# Designing a minibinder for an AbrB-family protein, one variant at a time

The target is an AbrB/MazE/SpoVT family DNA-binding domain-containing protein from Candidatus Bathyarchaeota archaeon.

Target sequence: MVGEGKGKVVDRGKKYRKIFIYIPKEVAMDTAFPFKIGEDVTVRIEGKKLIIEKRKQHNSNQPAKFKS

Starting binder: SEEFEITIEGNRIIIPLDPSKLAPAPDEDEEEAAEKAAREAADPEEYAEALRLLRASLARSPGRAKVFRVKDPNGDDAIVIIEDLPPQ

Backbone model:
Amino acid sequence: MVGEGKGKVVDRGKKYRKIFIYIPKEVAMDTAFPFKIGEDVTVRIEGKKLIIEKRKQHNSNQPAKFKS
Amino acid sequence: SEEFEITIEGNRIIIPLDPSKLAPAPDEDEEEAAEKAAREAADPEEYAEALRLLRASLARSPGRAKVFRVKDPNGDDAIVIIEDLPPQ
């Protein structure tokens, strides 16, 4: 069983214009937690679920190859 | 209560959007009004409204977000996924 826990979605107010999705430490410290700090992710809806997954980027693992 | 069960599946995190907890999807003007209302209604319902806004925003297109590490009010580490961050 992968880690599970209670999370929250919080509106940080008009000044920030951000939606925060809090990941409880039970999930965040699970070895199966898929994200690293600073990583870009995609948030989307799939049926009755909100899915957070790694962003599909081009050349994400080739930082020095950007030479036209 | 109003908290959601968060699950890890492979390389993704799943948050169930139980239909019994869903409000009607807002439109563009409703989105602005809901943002203001959520900001001013700082109570346990705040996260439900934020989730409605997030769902409405994502229904048009997938959102952009970043993963951050923060401290919650108790000083414990928590991970936050922030939607609509500016491009870098």

Both the structures and the verdicts on binding here, whether stronger, weaker or unchanged, are computed, not measured.

## 1. I13->W, V67->N, V80->W

Q: These three binder residues sit in strands 2, 4 and 5. The starting design, our first incumbent, has no reliably predicted pose, so their contacts are unknown. Should I13->W, V67->N and V80->W be avoided together?

A: Yes, binding is predicted to drop, and the incumbent stays. The variant has no reliable pose either, so no contacts explain the result. One possibility is that V67->N puts a polar side chain where a greasy one is preferred, but the three edits can't be separated.

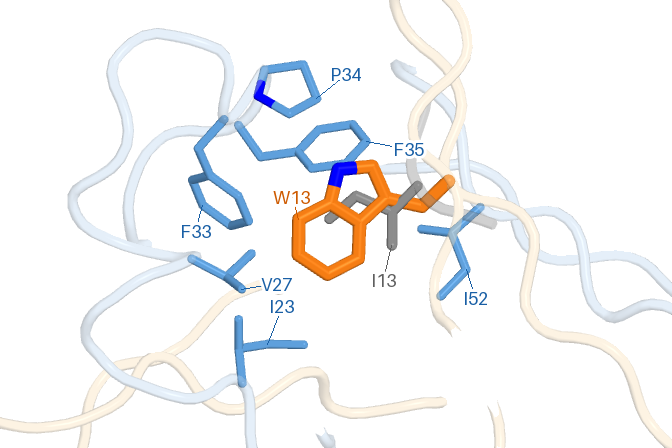
Close-up of I13->W, with the old side chain in gray, the new one in orange and the target's I23, V27, F33, P34, F35 and I52 in blue. Each close-up shows one of several predicted models, with close polar atoms joined by dashes; the text goes by what most predictions agree on, which may be fewer bonds.

## 2. A65->G

Q: A65 is in the binder's strand 4, and its contacts are still unknown. Rank A65->G against the incumbent: which binds the target more strongly?

A: Neither; they are predicted to be equivalent, so the edit isn't carried forward. There is still no dependable pose to read. Alanine and glycine are both very small, which may be why the swap matters so little.

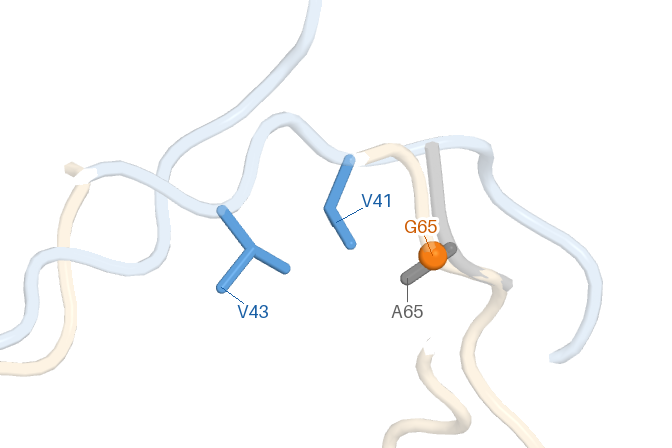
Close-up of A65->G beside the target's V41 and V43.

## 3. E83->L

Q: E83 lies in the binder's strand 5, again with no contacts that can be trusted. Is E83->L likely to make the binder stickier toward the target?

A: Yes, it is predicted to be stickier, and L83 joins the incumbent. The model now places this residue with confidence: its backbone pairs with the backbone of the target's I19, and its side chain rests against the target's I19 and V43. A greasy leucine probably suits those two neighbors better than a charged glutamate.

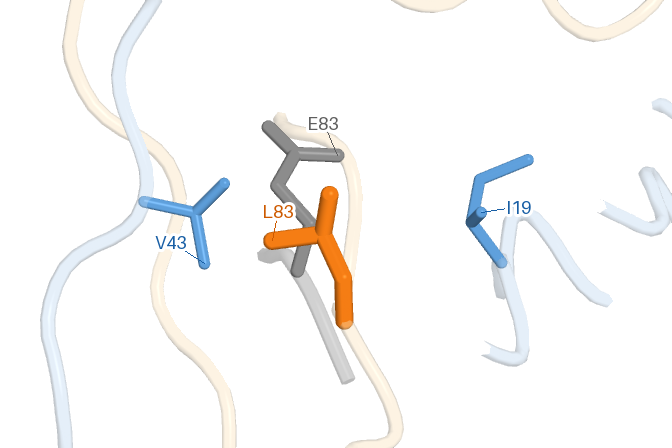
Close-up of E83->L beside the target's I19 and V43.

## 4. E46->A

Q: E46 is in the binder's helix 2 and has no lasting contact with the target. Does the E46->A variant weaken or strengthen the association of the binder with the target?

A: It does neither, by prediction, and E46 stays in the incumbent. A46 has no lasting contact either. The binder's E3 loses its touch on the target's K6, apparently at little cost. Position 46 probably sits too far from the target to matter much.

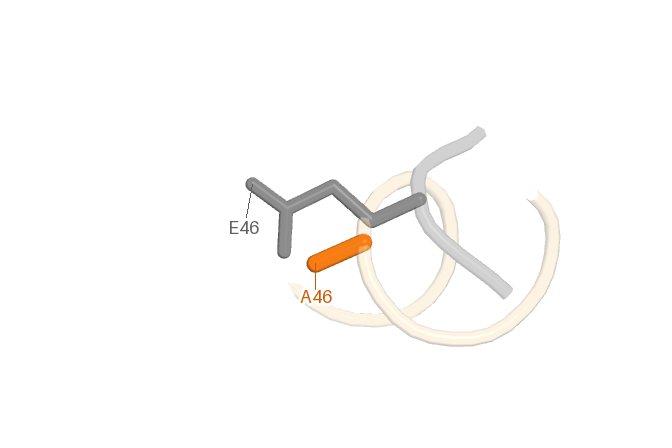
Close-up of E46->A, where no target residue is close enough to be drawn.

## 5. R12->E, P24->S, A65->F

Q: In the incumbent, the binder's R12 (strand 2) lies against the target's I51 and E53, with the like-charged R44 nearby. P24 (strand 3) has no steady contact. A65 (strand 4) pairs backbone to backbone with the target's V41. Are R12->E, P24->S and A65->F together likely to be harmful to binding?

A: Yes, very harmful, by prediction: the drop is large and the incumbent stays. The variant no longer has a trustworthy pose, so its contacts can't be compared. Bulky phenylalanine may not fit where alanine pairs so closely, but the trio doesn't show which edit does the damage.

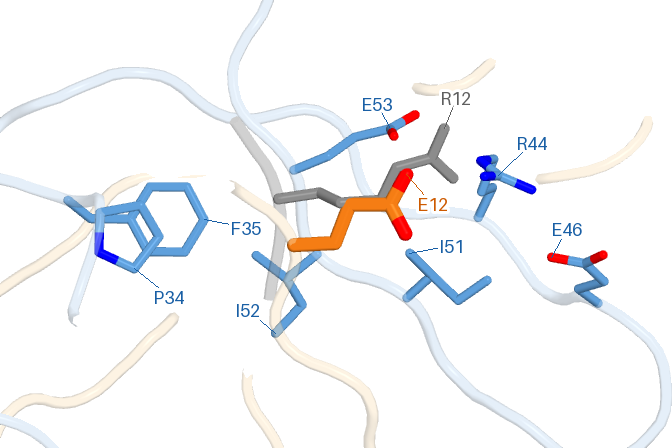
Close-up of R12->E beside the target's P34, F35, R44, E46, I51, I52 and E53.

## 6. E40->A, D76->E, P87->I

Q: The binder's E40, in a loop, has no steady contact. D76, in strand 5, forms a salt bridge with the target's K25. P87, in the tail, only grazes the target's R17. What are E40->A, D76->E and P87->I likely to do to binding?

A: Probably nothing: the variant is predicted to match the incumbent, which stays as it is. E76 keeps the salt bridge to K25, as expected when one acid replaces another. I87 rests more firmly on R17, but P86 loses a backbone hydrogen bond to that residue and the binder's I6 loses its contact with the target's I23.

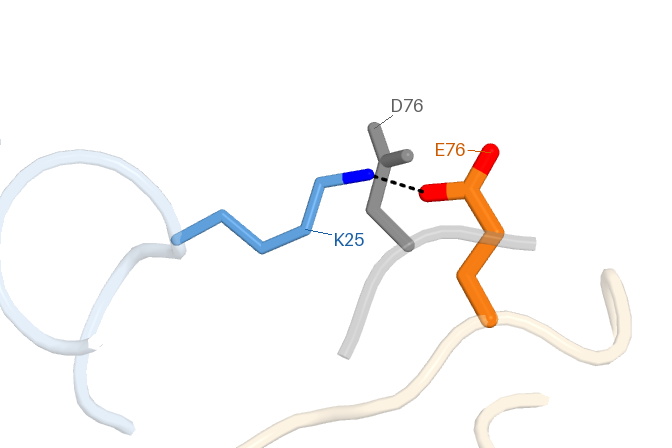
Close-up of D76->E beside the target's K25.

## 7. P24->A

Q: P24 returns, this time alone. It sits in the binder's strand 3 without a steady contact. Should P24->A be avoided?

A: No, it is predicted to boost binding, and A24 joins the incumbent. The contacts don't explain why: A24 only brushes the target's K8, and the binder's E3 loses its touch on K6.

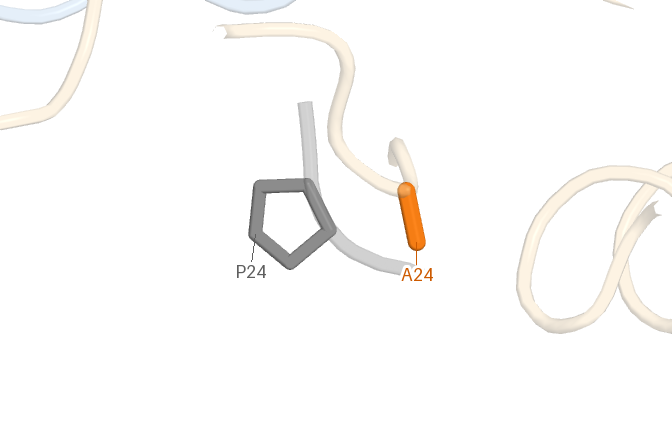
Close-up of P24->A, where no target residue is close enough to be drawn.

## 8. L54->R

Q: L54, in the binder's helix 2, packs against the target's I19. Rank L54->R against the incumbent: which binds the target more strongly?

A: The incumbent is predicted to bind more strongly, so L54 stays. R54 still touches I19 and even gains a salt bridge with the target's D11, but the whole pose shifts, and the binder's I6 comes away from the target's V27. A long, charged side chain is probably a poor replacement for leucine in a greasy spot, even with an acid in reach.

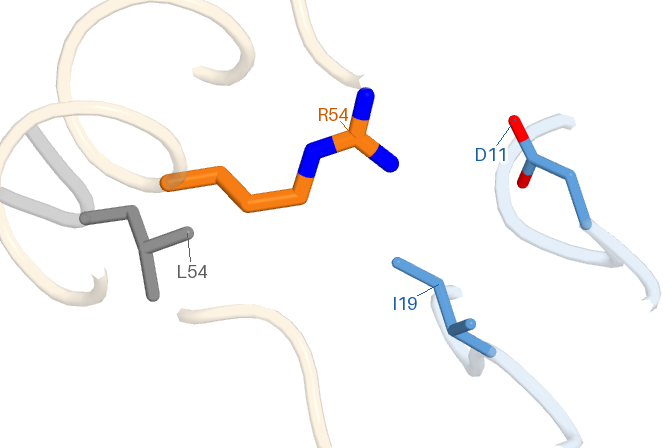
Close-up of L54->R beside the target's D11 and I19.

## 9. A65->M

Q: A65, in strand 4, still pairs backbone to backbone with the target's V41. Is A65->M likely to make the binder stickier toward the target?

A: No, it is predicted to be much less sticky, and A65 stays. The reliable pose disappears. With no other edit involved, the large drop belongs to methionine. Size is the likely problem: glycine, smaller still, looked harmless here, though it was tried before the design had a dependable pose.

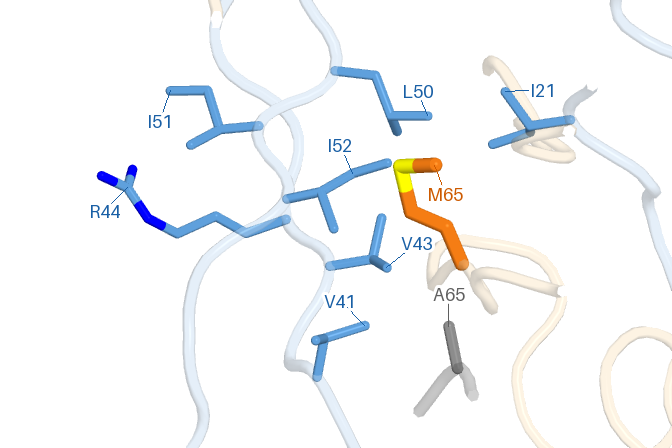
Close-up of A65->M beside the target's I21, V41, V43, R44, L50, I51 and I52.

## 10. K21->N

Q: K21 is in a binder loop and has no steady contact. Does the K21->N variant weaken or strengthen the association of the binder with the target?

A: It strengthens it, by prediction, and N21 joins the incumbent. N21 now pairs backbone to backbone with the target's Y22. Nearby, the binder's A24 settles on the target's Y16, D27 on R17, and A37 gains a backbone hydrogen bond to Y22, while I79 leaves F33. The extra contacts fit the gain, though why asparagine brings them isn't evident.

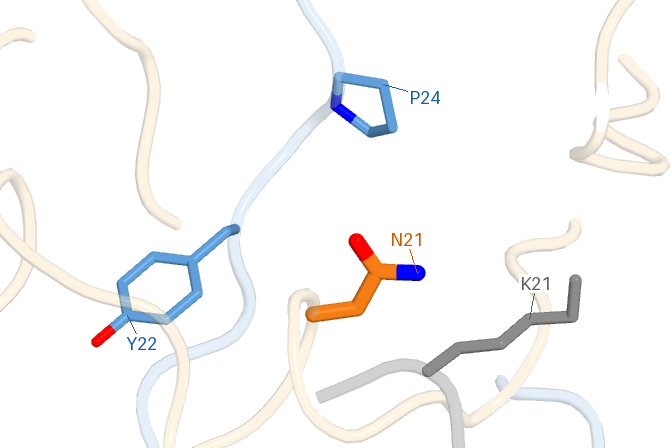
Close-up of K21->N beside the target's Y22 and P24.

## 11. L17->F

Q: L17, in a binder loop, packs against the target's I45, K48, K49 and L50, and its backbone pairs with K48. Is L17->F likely to be harmful to binding?

A: Yes, it is predicted to be harmful, so L17 stays. F17 keeps most of its own contacts, but the pose shifts and two backbone pairings elsewhere are lost: N21 with the target's Y22, and A23 with its F20. The larger aromatic ring may push the binder out of its best position.

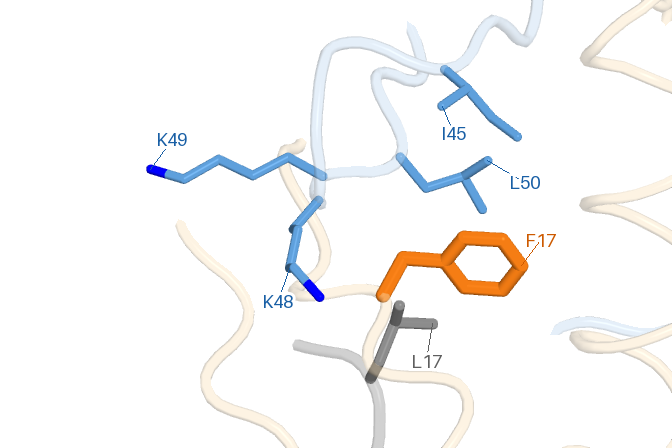
Close-up of L17->F beside the target's I45, K48, K49 and L50.

## 12. A25->I, L54->V, L83->Y

Q: The binder's A25 (strand 3) pairs with the backbone of the target's K18 and packs on F20. L54 (helix 2) now leans on L50. L83 (strand 5) pairs with I19 and packs on I19 and V43. What are A25->I, L54->V and L83->Y likely to do to binding?

A: Together they are predicted to diminish it, and the incumbent stays. I25 keeps its contacts, V54 touches I19 instead of L50, and Y83 keeps its pairing but loses V43. Tyrosine's polar hydroxyl may suit that greasy patch less well than leucine, but no single edit can be blamed.

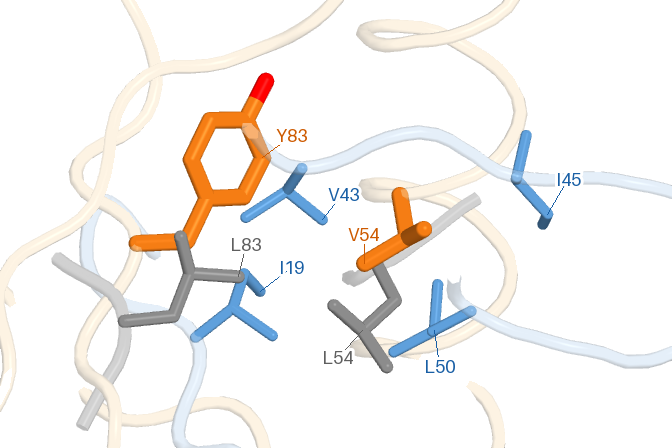
Close-up of L83->Y and L54->V beside the target's I19, V43, I45 and L50.

## 13. A38->D, L53->K

Q: A38, in the binder's helix 1, just grazes the target's Y22. L53, in helix 2, packs on Y16 and I19. Should A38->D and L53->K be avoided as a pair?

A: Yes, binding is predicted to drop, and neither is kept. Neither new residue holds a steady contact. The binder's F4 gains contacts with the target's G7 and V9, but N11 loses its backbone pairing with K54. Charged lysine probably can't replace leucine's greasy packing, though the pair leaves each edit's share open.

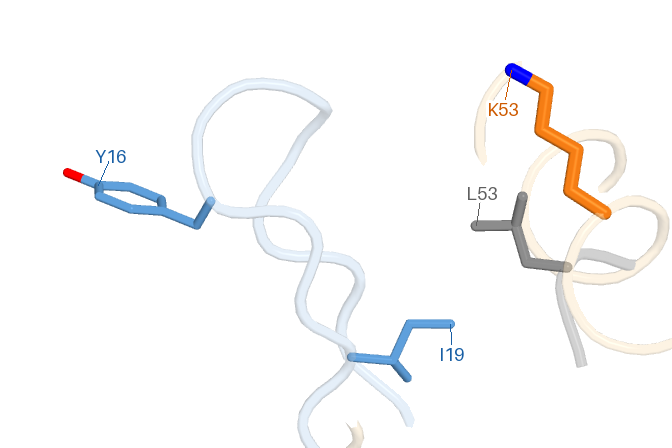
Close-up of L53->K beside the target's Y16 and I19.

## 14. A23->V, P26->E, I81->L

Q: The binder's A23 (strand 3) pairs with the backbone of the target's F20 and packs on Y22. P26, in a loop, brushes K14 and K15's neighbor Y16 only lightly, if at all. I81 (strand 5) pairs with I21 and packs on I23 and I52. Rank A23->V, P26->E and I81->L together against the incumbent: which binds the target more strongly?

A: The variant is predicted to be stronger, and all three edits are carried forward. V23 adds contact with F20, L81 adds I21 and V41, and E26 now packs on the target's K14, where opposite charges probably help. Some contacts from helix 1 are lost, and the gain can't be divided among the edits.

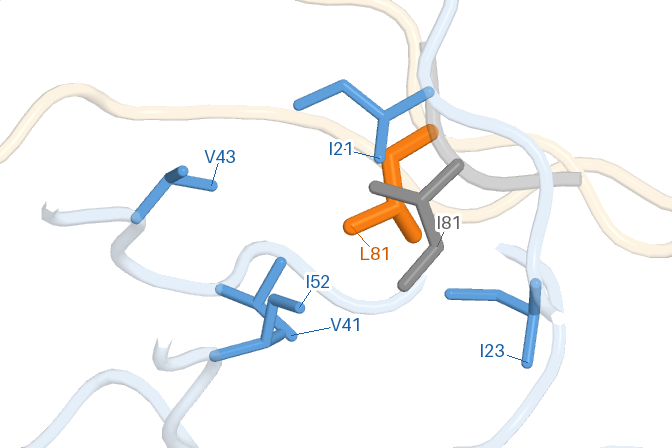
Close-up of I81->L beside the target's I21, I23, V41, V43 and I52.

## 15. D18->N, I79->A

Q: D18, in a binder loop, has no steady contact. I79, in strand 5, pairs with the backbone of the target's I23 and packs on I23 and A28. Are D18->N and I79->A likely to make the binder stickier toward the target?

A: Yes, the pair is predicted to be stickier, and both join the incumbent. N18 still touches nothing steadily, and A79 keeps the pairing but loses its side-chain packing. Elsewhere, the binder's I8 reaches the target's F33 and R12 reaches I51, while I13 and I15 drop some contacts. This mixed picture doesn't clearly explain the gain.

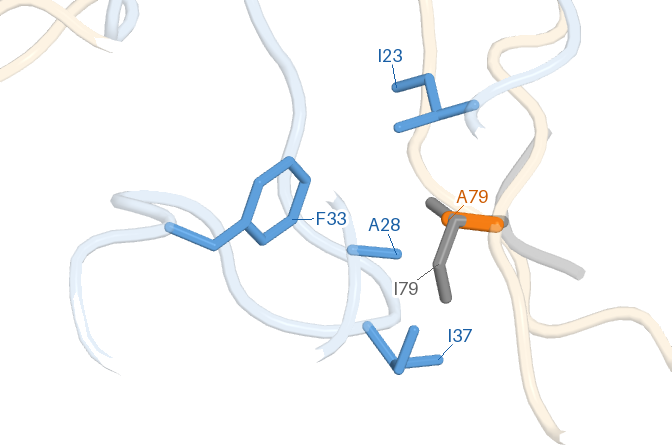
Close-up of I79->A beside the target's I23, A28, F33 and I37.

## 16. G10->S, L22->Y, A50->R

Q: All three binder residues make only glancing contact: G10 (loop) with the target's A32 and P34, L22 (strand 3) with I19, F20 and I21, and A50 (helix 2) with I19. Does the G10->S, L22->Y, A50->R variant weaken or strengthen the association of the binder with the target?

A: It strengthens it, by prediction, and all three edits are kept. Y22 packs on the target's V9 and D11 and hydrogen-bonds to D11. R50 forms a salt bridge with D11 and also packs on K14. S10 still barely touches P34. Giving the acidic D11 two polar partners is the likely benefit, though the edits aren't tested separately.

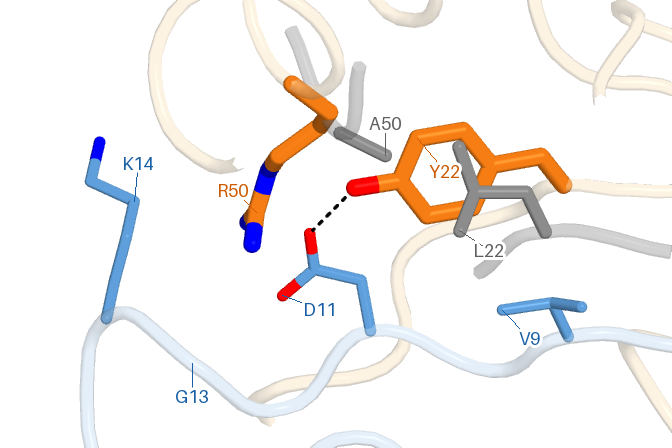
Close-up of L22->Y and A50->R beside the target's V9, D11, G13 and K14.

## The final design

This last variant is the best overall, predicted to bind far more strongly than the start. It carries E83->L, P24->A, K21->N, A23->V, P26->E, I81->L, D18->N, I79->A, G10->S, L22->Y and A50->R.

Final binder: SEEFEITIESNRIIIPLNPSNYVAAEDEDEEEAAEKAAREAADPEEYAERLRLLRASLARSPGRAKVFRVKDPNGDDAAVLILDLPPQ

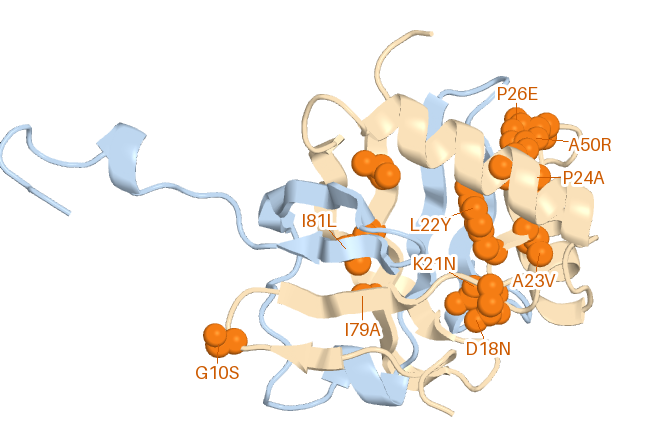
The whole final complex, with the target in pale blue, the binder in pale orange and the side chains that differ from the start as orange spheres.

## What this target wants from a binder

The predictions favor a binder whose strand 5 lines up with the target's strand from I19 to I23. Positions 81 and 83 there want greasy side chains, and leucine serves at both; glutamate at 83 is clearly worse. Position 79 accepts alanine, at least alongside D18->N.

Strand 4 pairs closely with the target too, and position 65 should stay small: methionine alone is very costly, and phenylalanine appears in a variant that fails just as badly. Leucine is favored at 17 and 54, where phenylalanine and arginine, respectively, lose on their own. It also looks wise at 53, though lysine was tried there only alongside another edit.

Charge should be matched locally. The target's D11 welcomes Y22 and R50, its K14 and K15 suit an acid at 26, and its K25 accepts either acid at 76. What to avoid is bulk where strands pair, and charge where leucine packs on greasy residues. An acid within reach doesn't rescue arginine at 54.

Some preferences remain unexplained, such as alanine over proline at 24, and edits that won together may not each help alone.